The binder covered a stretch of a leucine-rich repeat domain-containing protein where short strands met loops and helical turns. Phenylalanine and valine side chains lay exposed there, among acidic and small polar residues.

Target sequence: MKNLLVLIVGCLMVNQTYAQWTAVTDPNFEAFLEANGMGDGIPNNGQVLTANIENVTVLDLPSSAEVSDLTGIEDFSALEFLDFSANNVASVDLSQNTALHFTS

Starting antibody Fv: VH: EVQLVQSGAEVKKPGESLNISCKASGYYSTVKYFAWVRQLPGKGLEWMGIIDLEDSDIRYSPSFQGQVTISADKSISTAYLQWRSLKASDSAVYYCARFLHRPALFYLWGRGTLVTVSS VL: QSVLTQPPSVSGAPGQRVTISCAGSSSDLGEDSEVYWYQQLPGTAPKLLIYGNDIRRSGVPDRFSGSKSGTSASLAITGLQAEDEADYYCQSRGSSDDDPAVFGTGTKVTVL

Co-folded model of the target and the binder:
Amino acid sequence: MKNLLVLIVGCLMVNQTYAQWTAVTDPNFEAFLEANGMGDGIPNNGQVLTANIENVTVLDLPSSAEVSDLTGIEDFSALEFLDFSANNVASVDLSQNTALHFTS
Amino acid sequence: EVQLVQSGAEVKKPGESLNISCKASGYYSTVKYFAWVRQLPGKGLEWMGIIDLEDSDIRYSPSFQGQVTISADKSISTAYLQWRSLKASDSAVYYCARFLHRPALFYLWGRGTLVTVSS
Amino acid sequence: QSVLTQPPSVSGAPGQRVTISCAGSSSDLGEDSEVYWYQQLPGTAPKLLIYGNDIRRSGVPDRFSGSKSGTSASLAITGLQAEDEADYYCQSRGSSDDDPAVFGTGTKVTVL
Repeated sequence: MKNLLVLIVGCLMVNQTYAQWTAVTDPNFEAFLEANGMGDGIPNNGQVLTANIENVTVLDLPSSAEVSDLTGIEDFSALEFLDFSANNVASVDLSQNTALHFTS
Repeated sequence: EVQLVQSGAEVKKPGESLNISCKASGYYSTVKYFAWVRQLPGKGLEWMGIIDLEDSDIRYSPSFQGQVTISADKSISTAYLQWRSLKASDSAVYYCARFLHRPALFYLWGRGTLVTVSS
Repeated sequence: QSVLTQPPSVSGAPGQRVTISCAGSSSDLGEDSEVYWYQQLPGTAPKLLIYGNDIRRSGVPDRFSGSKSGTSASLAITGLQAEDEADYYCQSRGSSDDDPAVFGTGTKVTVL
């Protein structure tokens, strides 16, 4: 049971409404994130917890990740290094990645 | 954050074998490339080789080709550096590093393993 | 193994500016190459200071600055402090398929 509702029976469920989720539309990108501790523990639900990605500084995507769409990358607010050159990503919007120092 | 944890200091005699290790641990512990770097006493940094954990491909520095063996166990994010027969001239500190292939950067370093080889 | 040439040592008094040069052949340090800098405090591992010629790693004071021109690069330390006493290494990406990285010979910075 991942719901804190049981643990905090006397508490409001309001805390769940403050969890921020990042949409990840490529199931391969989500699977990579889940496998590497950056997911929400729920495979293939199209999202990850923003708290689990916001402090990531390096994202080095292997060819086995088979990523084609990096939607969700905009919430990697601490990202300094991004390498997706071994993957087939046609375009990416990195305008929100202000900590990014190197991209390949 | 990832940390690189290296095996402890070694005191060996010439002719003995040795295997030292470097493990990536902590959050986001998956590392694609490990590098091994030697530092002789009072000298600079020399890269020895780089291993791609995805396919176990290894690029050795020409100076170290045939002198050491680099290997990895991807399932535990661990790289190894091995000697079949140590020499006194192998006495050094051996660093592992997380290597970023693009941009060819030694991003994060282990604390080093001191190897002392003396008769 | 190819190397980049650095002076063996430089020194300065607290508060002064020191510079460390880093030079290579056009194949080791050409116009398309980037230069990185590492600091190694006594008895410790190297750590990344500067990459992309002039980009400071998070947490590096702005008194450290890098630059590159042609086959030559430089690290400057202004406002020199006692804790800056260390060995400093430049490194290039290498320009050949067989040489993924070229380290500098290292420079000891002494604070007088």

Every structure and binding effect described here was computed, and none was measured. Residues are numbered sequentially along each chain, and those labelled heavy or light belong to the antibody.

Initially, heavy CDR-H3 lay across target V58, F81 and F102. CDR-H1 reached target N36 and D60, CDR-H2 met P62 to S64, and the light chain touched E80, F81 and H101. Each variant was built on the working design, the best so far.

With heavy E54L in place, predicted binding was far weaker than for the starting design. In CDR-H2, the glutamate had rested against target P62 and hydrogen-bonded to S63 and S64. Leucine's side chain cannot make such bonds, a likely reason for the loss, though the variant gave no reliable pose to inspect.

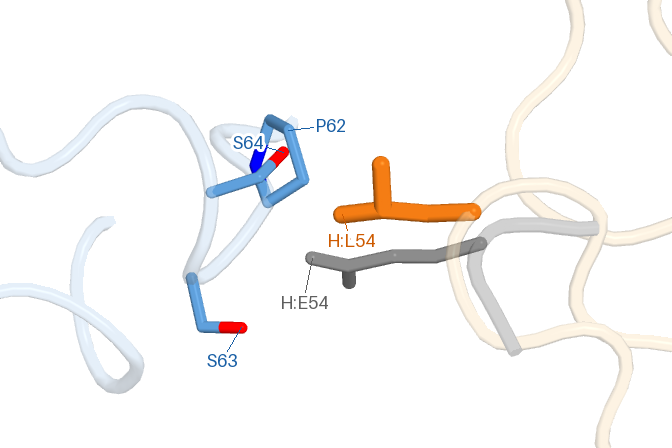
Heavy E54L laid onto the earlier pose near target P62, S63 and S64, with the old side chain gray, the new one orange and target residues blue. Throughout, dashed lines are the polar contacts of just the one model drawn; the text follows the consensus of the predictions, so the two can differ.

Heavy Y33G/P103I with light S58N was expected to leave the complex about as stable as before. Heavy Y33 had only grazed target D60, and isoleucine covered target F81 and F102 as proline had. Light N58 gained hydrogen bonds to target E80, without net benefit. The edits were set aside.

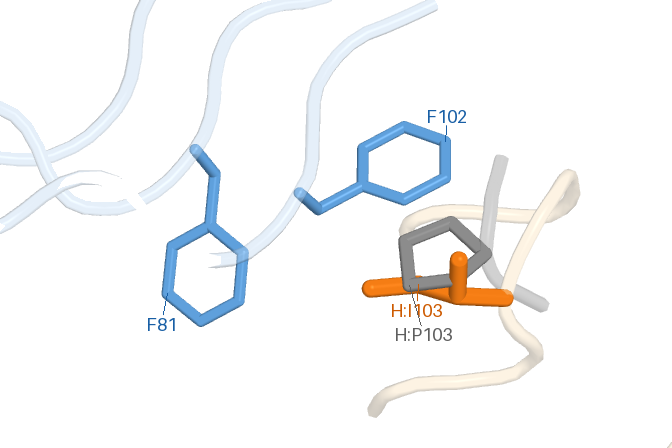
Heavy P103I beside target F81 and F102.

Heavy K32R/E54D/Y107W pushed predicted binding sharply upward and became the working design. Lysine had merely leaned on target D60, whereas arginine formed a salt bridge with it and reached P62. The shorter heavy D54 kept target P62 and a hydrogen bond to S64. Tryptophan lay against target V58 and E80, giving up tyrosine's hydrogen bonds and its contact with F81. The new charge pair plausibly helped, although light R57 lost its own with target E80, and no edit was tested alone.

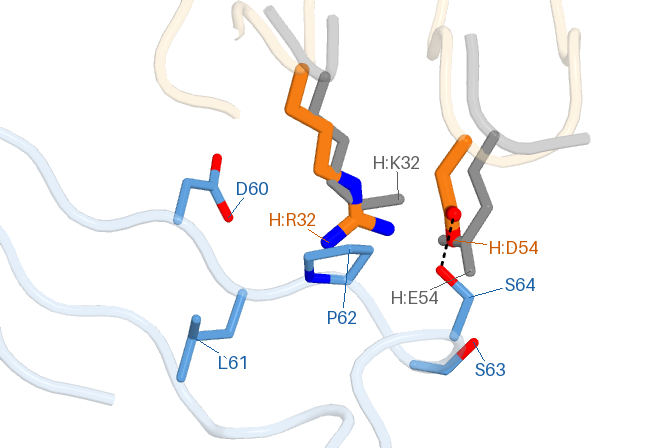
Heavy E54D and K32R with target D60 through S64.

Next to the working design, the variant carrying heavy T30N/R102K and light D99G was predicted to bind worse. Asparagine preserved threonine's hydrogen bond to target N36. Heavy K102 lost arginine's bond to target S85 and only skimmed the surface, which may have been the cost. Light position 99 had no lasting contact in either form.

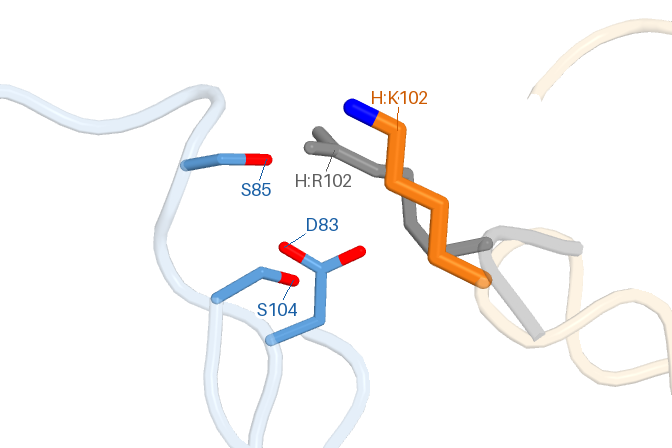
Heavy R102K near target D83, S85 and S104.

With heavy T30N/R102K/P103I in place, modelled binding was stronger, and these edits were carried forward. This time heavy N30 nestled against target F32, N36 and M38, while heavy K102 bonded to target S85 and lay along F81 and F102. Heavy I103 retained proline's contacts with those rings. Replacing the rigid proline may have let the neighbouring lysine settle, since the shared edits had fared worse in the previous variant.

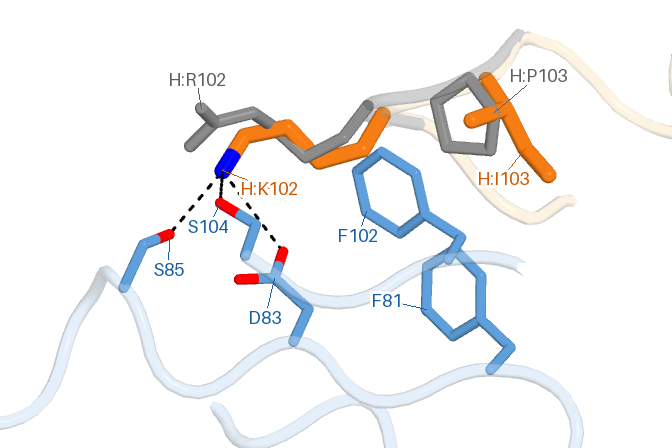
Heavy R102K and P103I with target F81, D83, S85, F102 and S104.

Heavy L100G was expected to weaken the complex severely, and no dependable pose emerged. The CDR-H3 leucine had spanned target V58 and F81. Glycine has no side chain to cover that nonpolar patch, and may also have loosened the loop.

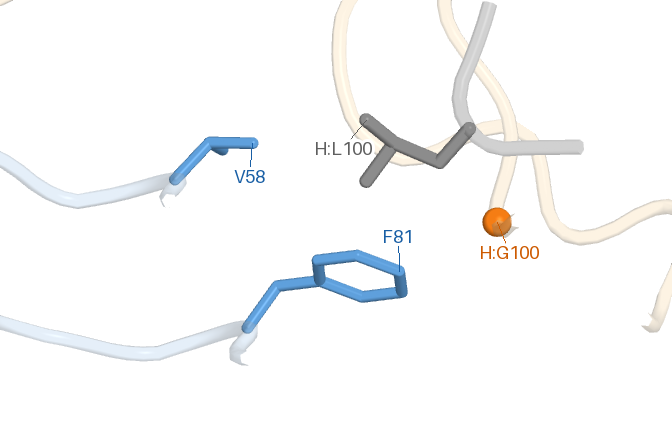
Heavy L100G at target V58 and F81.

Heavy Y27F/N30I/L100F drove predicted binding far downward. Heavy F27 sat more firmly on target G37 than tyrosine had, but heavy I30 held only target N36, losing F32 and M38. Heavy F100 kept leucine's partners while heavy R98 lost target V58. The larger ring might have crowded that spot, though the blame could not be assigned.

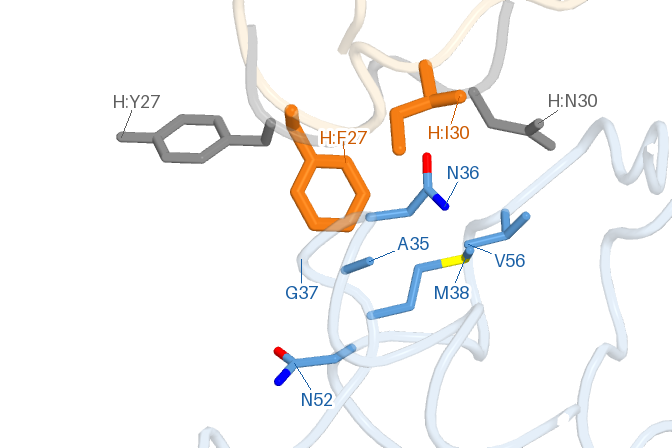
Heavy N30I and Y27F near target N36, G37 and M38, with the old binder laid onto the new pose.

The heavy Y28D/R32Q/Y33P variant was predicted to bind far worse than the working design, and its pose shifted. Heavy Y28 had contacted target A51, N52, N55 and V56, whereas aspartate made only a backbone bond to N36. Glutamine surrendered arginine's salt bridge to target D60 and moved to V58, and proline made no steady contact. Removing a positive charge and adding a negative one probably suited this acidic target poorly.

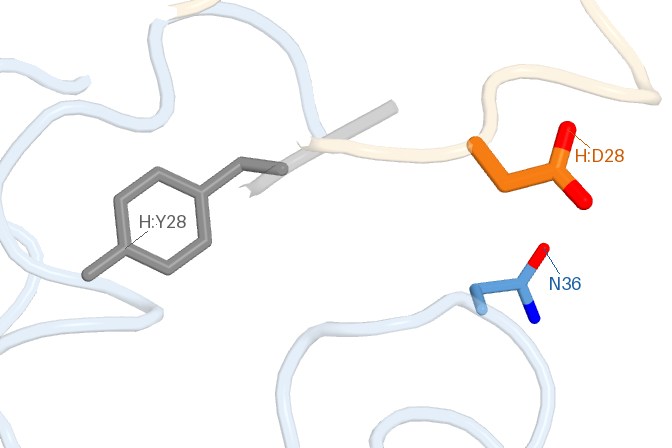
Heavy Y28D by target N36, with the old binder laid onto the new pose.

With heavy N30V/D54F/I103F in place, computed binding was much weaker. Valine lost asparagine's contact with target F32. Heavy F54 touched target F32 and P62 but could not bond to S64, echoing the earlier leucine. Heavy F103 kept target F81 and F102, while heavy K102 slipped off the latter. Extra hydrophobic bulk apparently did not replace what was lost.

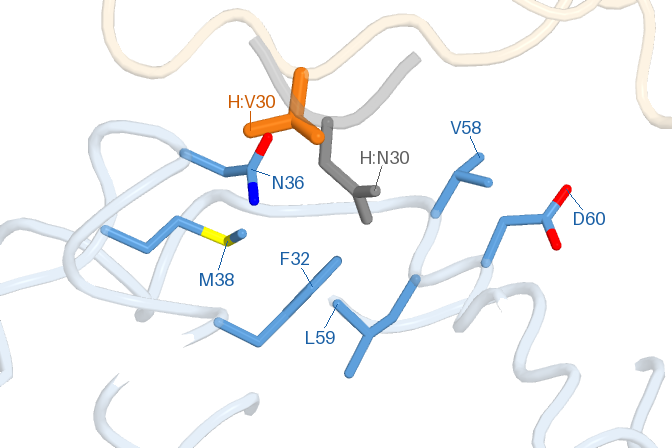
Heavy N30V near target F32, N36, M38 and V58 through D60.

Heavy D54E/K102S/W107Y was expected to destabilize the complex greatly. The restored glutamate touched target P62 without bonding to S64. Serine bonded to target D83 instead of S85 and left F81 and F102, and tyrosine kept V58 but not E80. Heavy I103 also lost target F81, so several small losses may have added up.

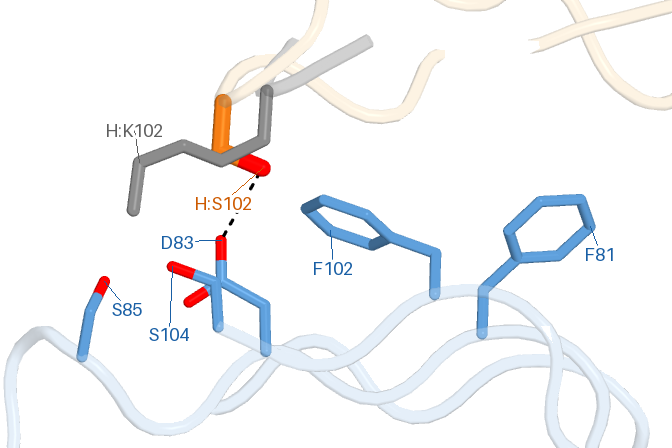
Heavy K102S with target F81, D83, S85, F102 and S104.

Light G52D moved predicted binding essentially nowhere. In CDR-L2, glycine had made no steady contact and aspartate only brushed target H101, probably too peripheral a touch to matter. The working design stayed.

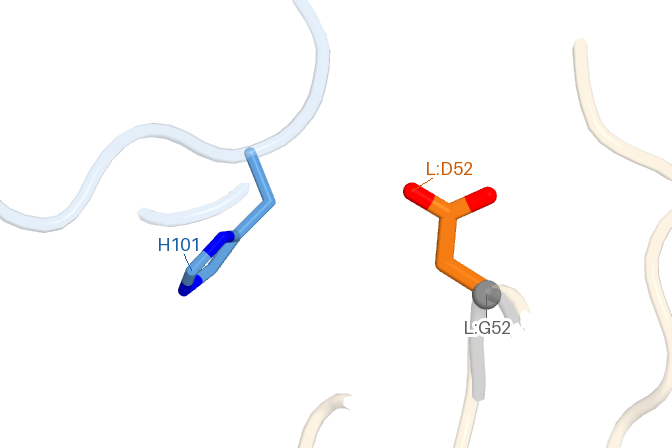
Light G52D near target H101.

Next to the working design, the heavy K102Q variant was predicted to bind about equally well. Glutamine remained against target F102 but lost F81 and the bond to S85. Neither that bond nor the positive charge therefore seemed essential, though lysine was retained.

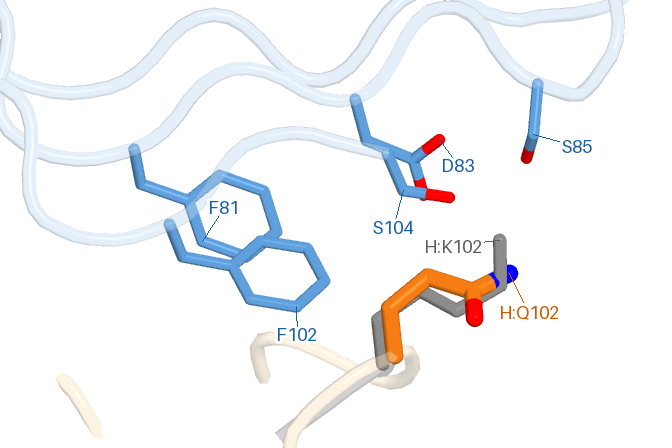
Heavy K102Q with target F81, D83, S85, F102 and S104.

With heavy L100F/K102R and light Y51H in place, modelled binding was far weaker and the pose moved. Phenylalanine again kept target V58 and F81, while arginine left the target's rings and bonded to S85 and S104. In the light framework, histidine traded tyrosine's bond to target E80 for one to H101. Both variants containing heavy L100F had now fared badly, casting suspicion on it without isolating it.

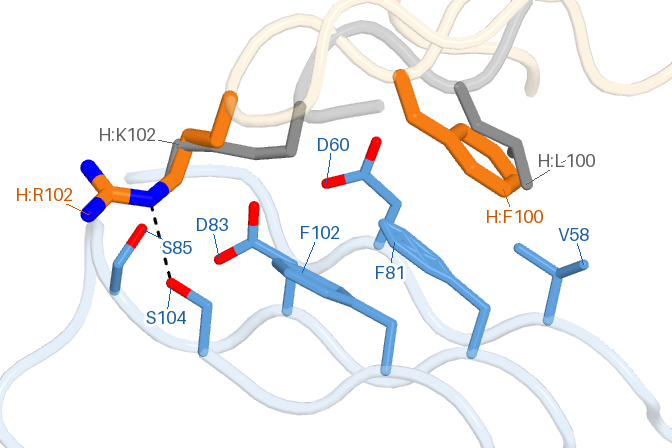
Heavy K102R and L100F near target V58, F81, S85, F102 and S104.

Heavy L53I was expected to strengthen the complex, and it joined the working design. Neither side chain at this CDR-H2 position touched the target steadily, and the only contact change was heavy N30 losing target M38. The contacts did not explain the gain.

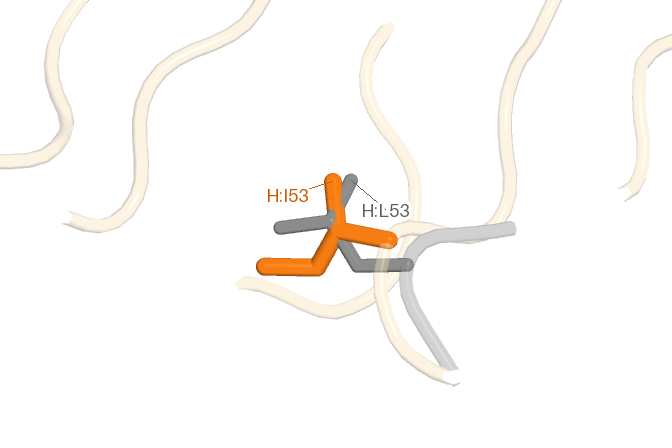
Heavy L53I, with no target residue close enough to be drawn.

Heavy Y28S/D57E with light L29I left predicted binding about where it was. Serine exchanged tyrosine's contacts with target N52 and V56 for one with M38, and the other edited positions stayed off the interface. The tyrosine ring seemed dispensable, but the variant was not adopted.

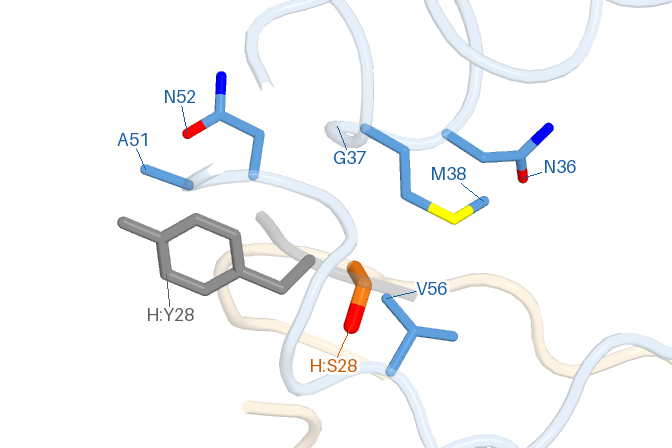
Heavy Y28S near target M38, N52 and V56.

The variant carrying heavy Y28S and light S95D/D99G was predicted to bind about as well as the working design. Here serine only skirted target N36, G37, M38 and V56, and heavy K102 lost its bond to target S85. Neither CDR-L3 position made lasting contact. This again suggested that the tyrosine contributed little, and the working design stood.

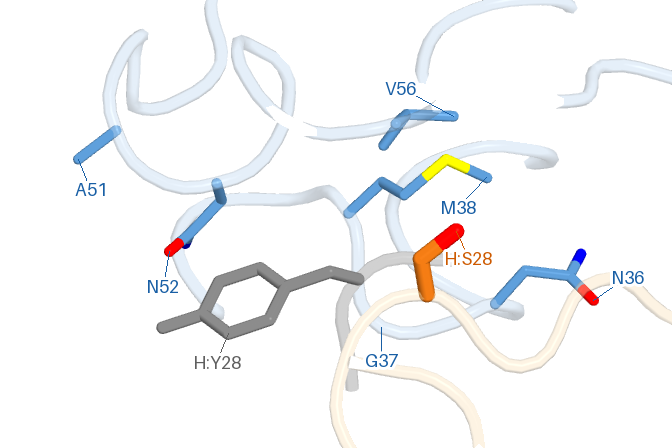
Heavy Y28S near target N36, G37, M38 and V56.

The best design overall carried heavy T30N/K32R/L53I/E54D/R102K/P103I/Y107W and an unchanged light chain. It had a confidently modelled interface and was predicted to bind far better than the start.

Final design: VH: EVQLVQSGAEVKKPGESLNISCKASGYYSNVRYFAWVRQLPGKGLEWMGIIDIDDSDIRYSPSFQGQVTISADKSISTAYLQWRSLKASDSAVYYCARFLHKIALFWLWGRGTLVTVSS VL: QSVLTQPPSVSGAPGQRVTISCAGSSSDLGEDSEVYWYQQLPGTAPKLLIYGNDIRRSGVPDRFSGSKSGTSASLAITGLQAEDEADYYCQSRGSSDDDPAVFGTGTKVTVL

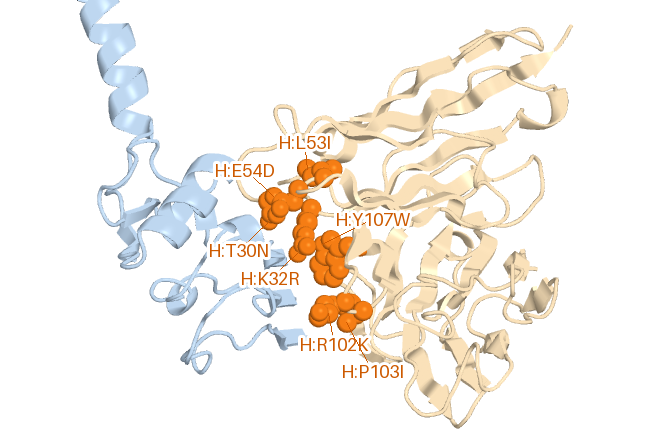
The whole final complex, with the target pale blue, the binder pale orange and side chains that differ from the start as orange spheres.

The predictions favored a binder that covered target V58, F81 and F102 with aliphatic side chains, leucine at heavy 100 and isoleucine at heavy 103, flanked by tryptophan at heavy 107. Around that core they favored arginine at heavy 32 facing target D60, aspartate at heavy 54 bonding to target S64, and asparagine at heavy 30 beside target F32 and N36. Apart from the leucine, these choices were established only in combinations. Heavy 102 accepted lysine or glutamine lying against target F102, heavy 28 tolerated serine, and isoleucine at heavy 53 helped without touching the target.

The clearest things to avoid, by these predictions, were stripping the side chain from heavy 100 and making heavy 54 hydrophobic. Phenylalanine at heavy 100, branched nonpolar residues at heavy 30 and loss of the positive charge at heavy 32 were also disfavored, though only alongside other edits.